User: How does a small protein satisfy a site that mixes backbone hydrogen-bonding groups, greasy patches and charged side chains? The target is a putative ribonuclease H-like domain-containing protein from Rosa chinensis.

Target: MTTRSGGLGVVIRDSNGTVVAGACGTCTDVASPVVVEALACRLACKVVVDNDLGPVMFKTDCLQVVQAICAEGEDTSVFGRIIDDISSLLSSLAGSFFSHVYRESNKLAHKVAKYALLSSAQVSWSGHVPPGLDGLFSTLCTR

Starting minibinder: DEFELTDEELEELEAAASRMSADDLIRRIREYSRRRNFQIAEIFFFYLYIAAGRGRFYEAEIAI

Expert: The starting design lays its C-terminal strand between two target strands and rests helices against the neighbouring surface. All structures and binding changes here come from computational modelling, not measurement. Each variant's substitutions are in the binder and are judged against the reference, the best design so far.

User: Predict how S18->A, F38->W, F45->L and A63->G affect complex formation.

Expert: It is predicted to be essentially unaffected, so the start remains the reference. Position 18 lies outside the interface. Helical W38 and L45 retain only target V66 and F97, respectively, and G63 loses packing on target A109 and H110. The contacts don't explain why these losses are tolerated.

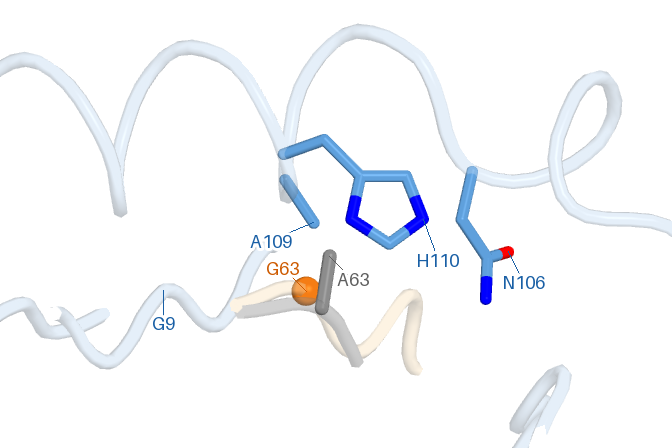
A63->G near target G9, A109 and H110, with the old side chain gray, the new orange and target residues blue. These views use one predicted model apiece and draw its polar contacts as dashes; a bond that most other predictions lack is treated as absent in the text.

User: Weaker or stronger with R36->F, R56->M, Y58->S and A63->L?

Expert: Much weaker, by prediction, with no reliable pose. Strand residue Y58 had packed against target I12, V20, L53 and V56, which serine could hardly cover. Methionine also cannot keep R56's salt bridge to target D14, so blame stays shared.

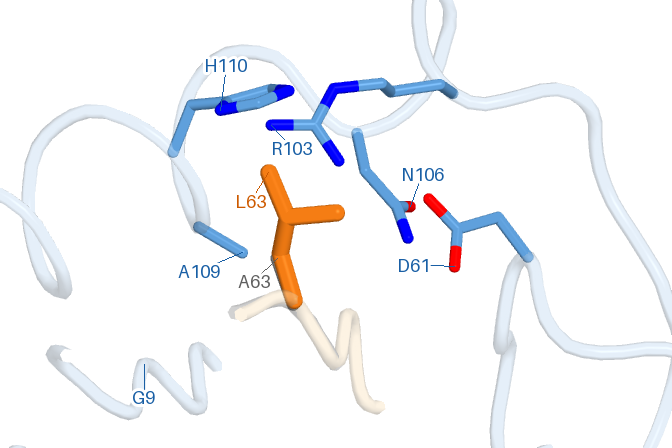
A63->L near target G9, A109 and H110.

User: Do I29->V, R36->K, L48->N and A60->E improve binding?

Expert: No, predicted binding is far worse, and the placement is uncertain. A60 sat in the paired strand against target F58, where burying a carboxylate would plausibly be costly, though the other substitutions may contribute.

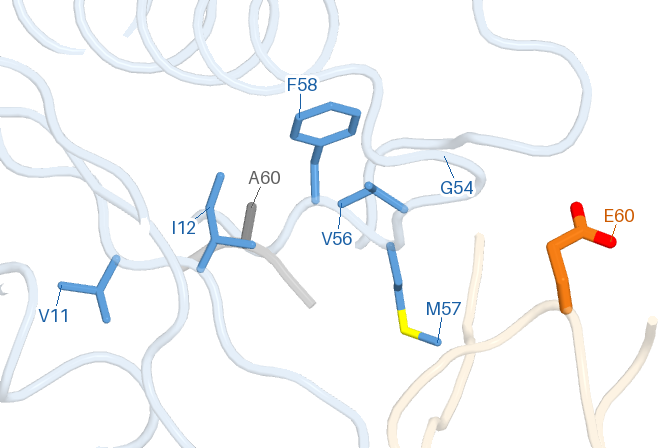
A60->E, overlaid on the earlier pose, near target I12, V56 and F58.

User: What do F45->S, A60->V, A63->G and I64->V do to complex formation?

Expert: The prediction barely changes. V60 adds packing on target I12 and V56, and V64 still meets target V36 and E37. S45 and G63 shed contacts, so gains and losses may cancel. None is kept.

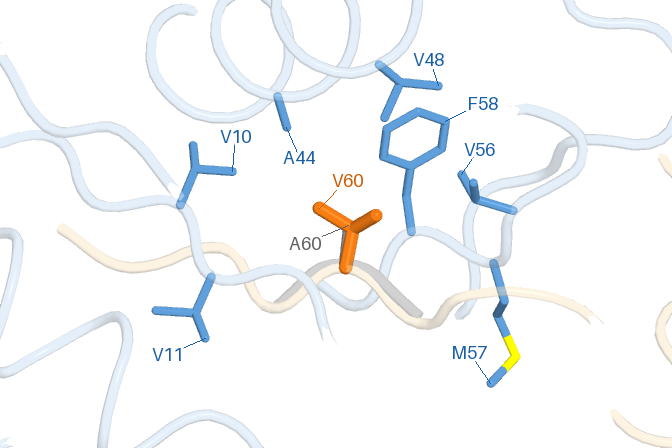
A60->V near target V56, M57 and F58.

User: Is the binder weaker or stronger with L48->Y?

Expert: Much stronger, in the model. Leucine on this helix only grazed target G95. Tyrosine packs against target P55, A94 and G95 and hydrogen-bonds to the A94 backbone. A flat ring with a polar tip seems well suited to these loops. This variant becomes the reference.

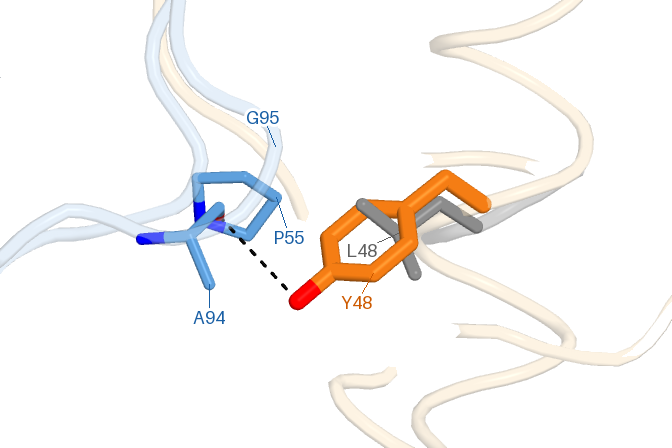
L48->Y beside target P55, A94 and G95.

User: Does Y58->F improve binding?

Expert: No, it is predicted to be roughly neutral. Phenylalanine loses target V56 but keeps I12, D14, V20, L53 and the backbone pairing, suggesting that the hydroxyl matters little. Y58 stays.

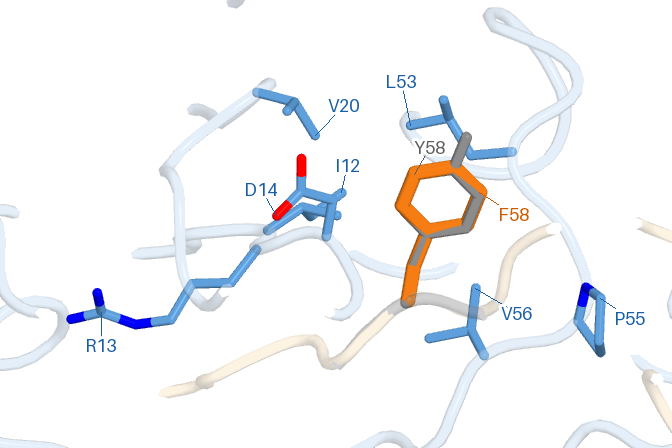
Y58->F among target I12, D14, V20 and L53.

User: Predict the effect of Y49->I, Y58->W, E59->W and A60->E.

Expert: Complex formation is predicted to be strongly disfavoured, without a trustworthy pose. Adjacent tryptophans may crowd the strand, E59's salt bridge to target K59 becomes impossible, and position 60 again puts charge in greasy surroundings. These effects cannot be separated.

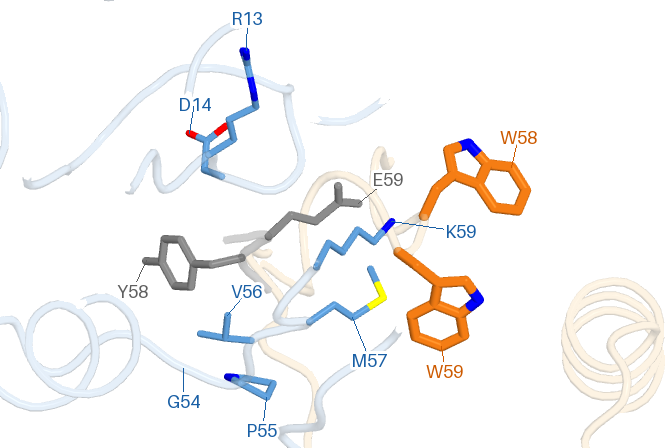
Y58->W and E59->W, overlaid on the earlier pose, near target R13, D14 and K59.

User: Weaker or stronger with R34->K, R36->Y, F46->L and I62->M?

Expert: Neither, by prediction, so the reference holds. K34 gains a salt bridge to target E72 and Y36 reaches target C70, while L46 leaves target M57. M62 keeps isoleucine's packing on target A40, C41, A44 and F58 but loses backbone pairing with target K59.

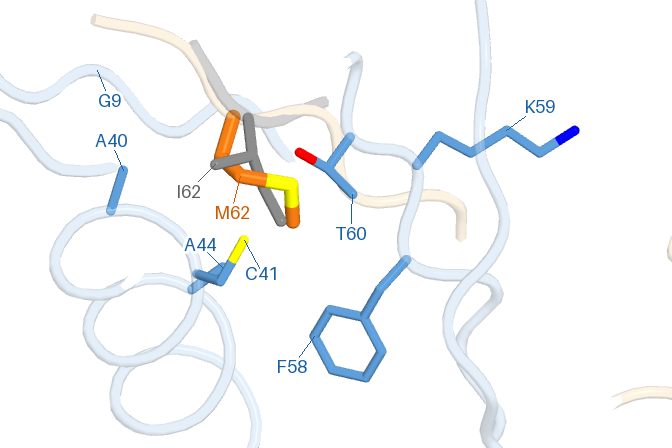
I62->M among target A40, C41, A44 and F58.

User: Does R54->L help binding?

Expert: No, the modelled effect is about neutral, and R54 stays. Leucine at this loop position still packs on target P55, so arginine's hydrogen bond to the target G54 backbone appears dispensable.

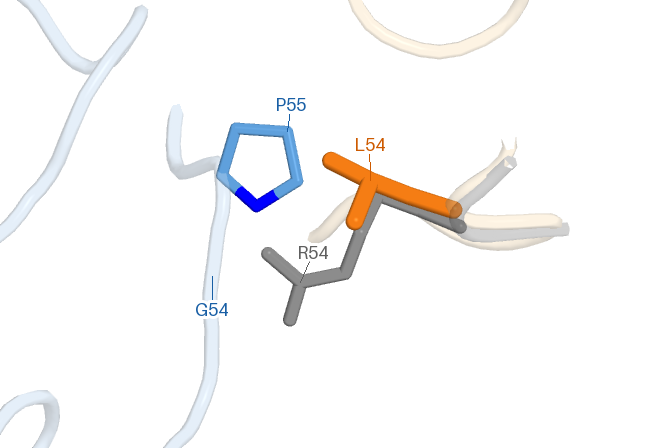
R54->L beside target G54 and P55.

User: How does complex formation respond to S33->N, Y49->Q, E61->S and A63->S?

Expert: It is predicted to be strongly disfavoured. S61 trades a salt bridge with target R13 for a hydrogen bond, and Q49 scarcely reaches target P55. N33 and S63 gain hydrogen bonds to target F98 and D61, respectively, apparently without compensating. Losing the charge pair is one plausible cause.

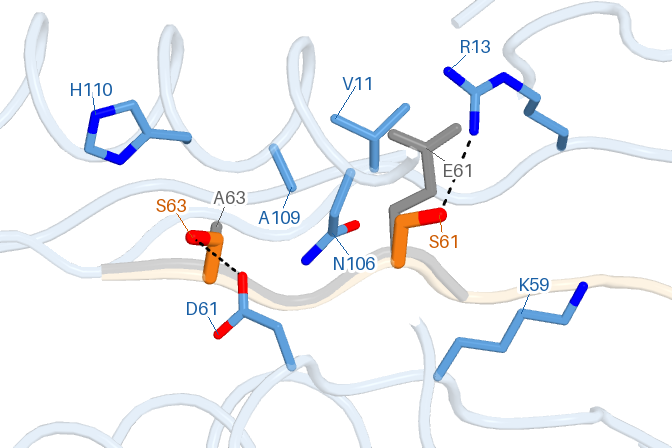
A63->S and E61->S near target R13, D61 and H110.

User: Weaker or stronger with S33->N, A41->V, R56->K and Y58->Q?

Expert: Far weaker in the model, which finds no dependable pose. Glutamine removes the ring from the patch around target I12 and V20, and valine may crowd target F97, which helical A41 touched. Neither explanation is tested alone.

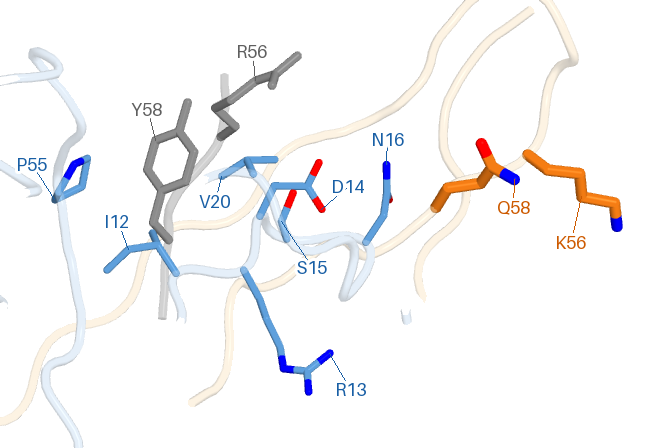
Y58->Q and R56->K, overlaid on the earlier pose, near target I12, D14 and V20.

User: Do S33->D, A41->I, E59->V and A63->L improve binding?

Expert: No, predicted binding falls sharply and the pose is unresolved. Small side chains facing target F97, A109 and H110 grow bulkier, and E59's charge disappears. Crowding is a reasonable guess.

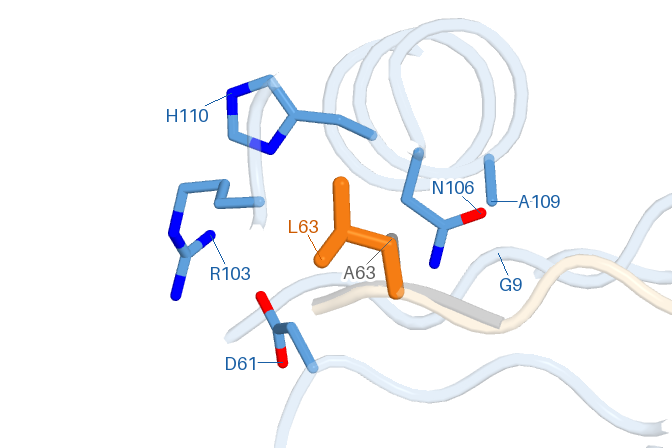
A63->L near target N106, A109 and H110.

User: Predict the outcome of F38->W, A60->V, E61->D and I64->V.

Expert: Complex formation is predicted to be favoured, making this the new reference. W38 adds target L63 to its contacts with V66, S99 and H100. V60 reaches target I12 and V56, D61 bridges to target R143 as well as R13, and V64 keeps isoleucine's packing. Fuller packing and charge pairing probably help, but no substitution earns individual credit.

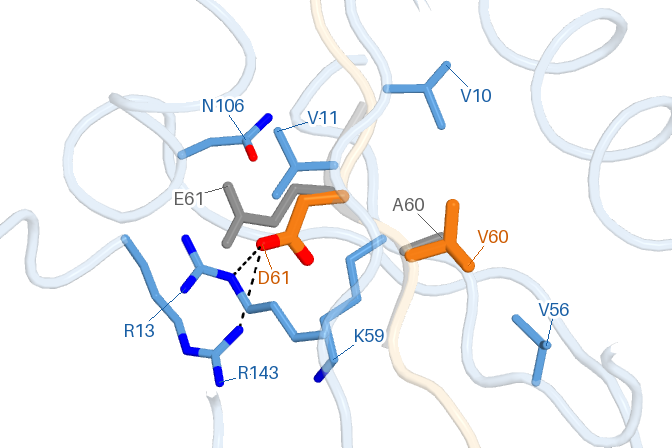
E61->D and A60->V near target R13, V56 and R143.

User: Weaker or stronger with D1->E, Y49->A, V60->I and A63->D?

Expert: Weaker, by prediction. Positions 1 and 49 contribute little contact before or after, and I60 keeps valine's partners. D63 approaches target E37 and D61, making repulsion between acids the likeliest explanation.

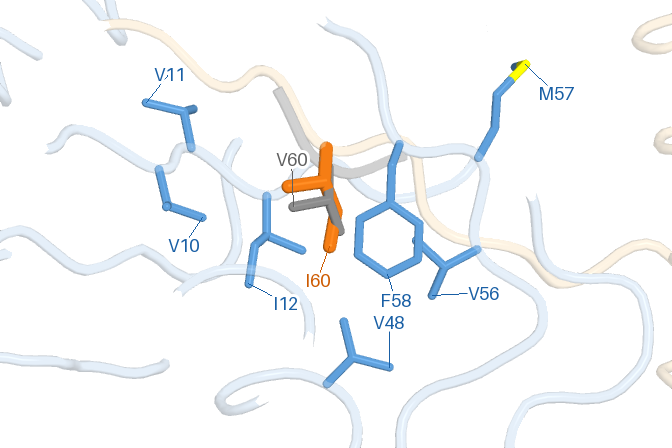
V60->I near target I12, V56 and F58.

User: Do E42->D, Y49->M, E59->Q and I62->V improve binding?

Expert: No, it is predicted to be much worse. D42 keeps its salt bridge to target K59, and M49 packs on target P55. However, Q59 loses the bridge to target R143, and the shorter V62 no longer reaches target A44 or F58. Either loss could matter.

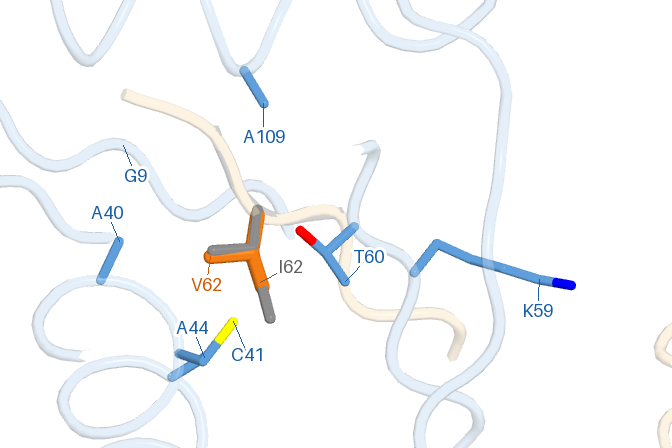
I62->V near target A40, C41 and A44.

User: What do S33->E, R54->K, D61->K and A63->E do to complex formation?

Expert: It is predicted to be strongly disfavoured. K61 finds target E104 but forfeits the bridges to target R13 and R143, putting positive charge beside R13. E63 loses packing on target A109 and H110. E33 gains a hydrogen bond to the target backbone, while K54 loses such bonds. The charge reversal is a likely contributor.

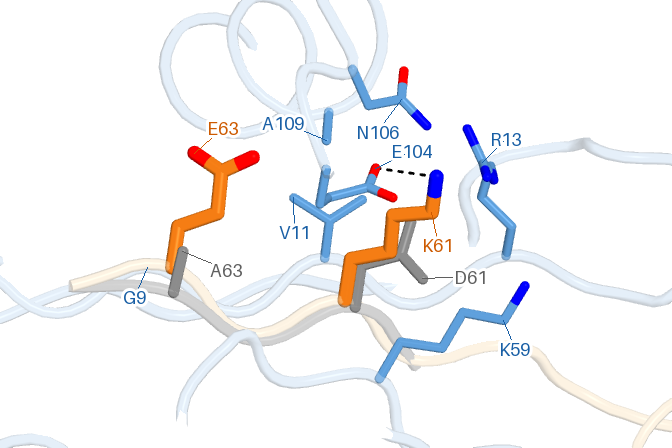
A63->E and D61->K near target R13, E104 and A109.

User: Which design comes out best, and what does this target want?

Expert: The best carries L48->Y together with F38->W, A60->V, E61->D and I64->V. Its modelled interface is confident, and its predicted binding is far better than the start's.

Final design: DEFELTDEELEELEAAASRMSADDLIRRIREYSRRRNWQIAEIFFFYYYIAAGRGRFYEVDIAV

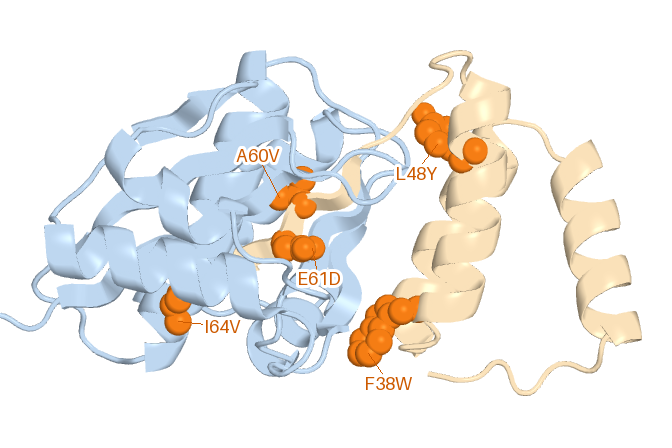
The final complex, with the target pale blue, the binder pale orange and side chains differing from the start as orange spheres.

The predictions favour a binder strand paired with target strands on both sides. Along it, they favour tyrosine or phenylalanine at 58, a compact hydrophobe such as valine at 60, and isoleucine or methionine at 62. Acids at 59 and 61 suit the target's nearby basic residues, and 63 does best as alanine or glycine.

On the binder's helix, tyrosine at 48 gives the clearest predicted gain, covering target P55, A94 and G95, while an aromatic at 38 meets target V66.

The predictions discourage charge at 60, lysine at 61, acids or bulk at 63, larger residues at 41 and polar replacements for the ring at 58. These cautions are tentative, since each comes from variants with several substitutions.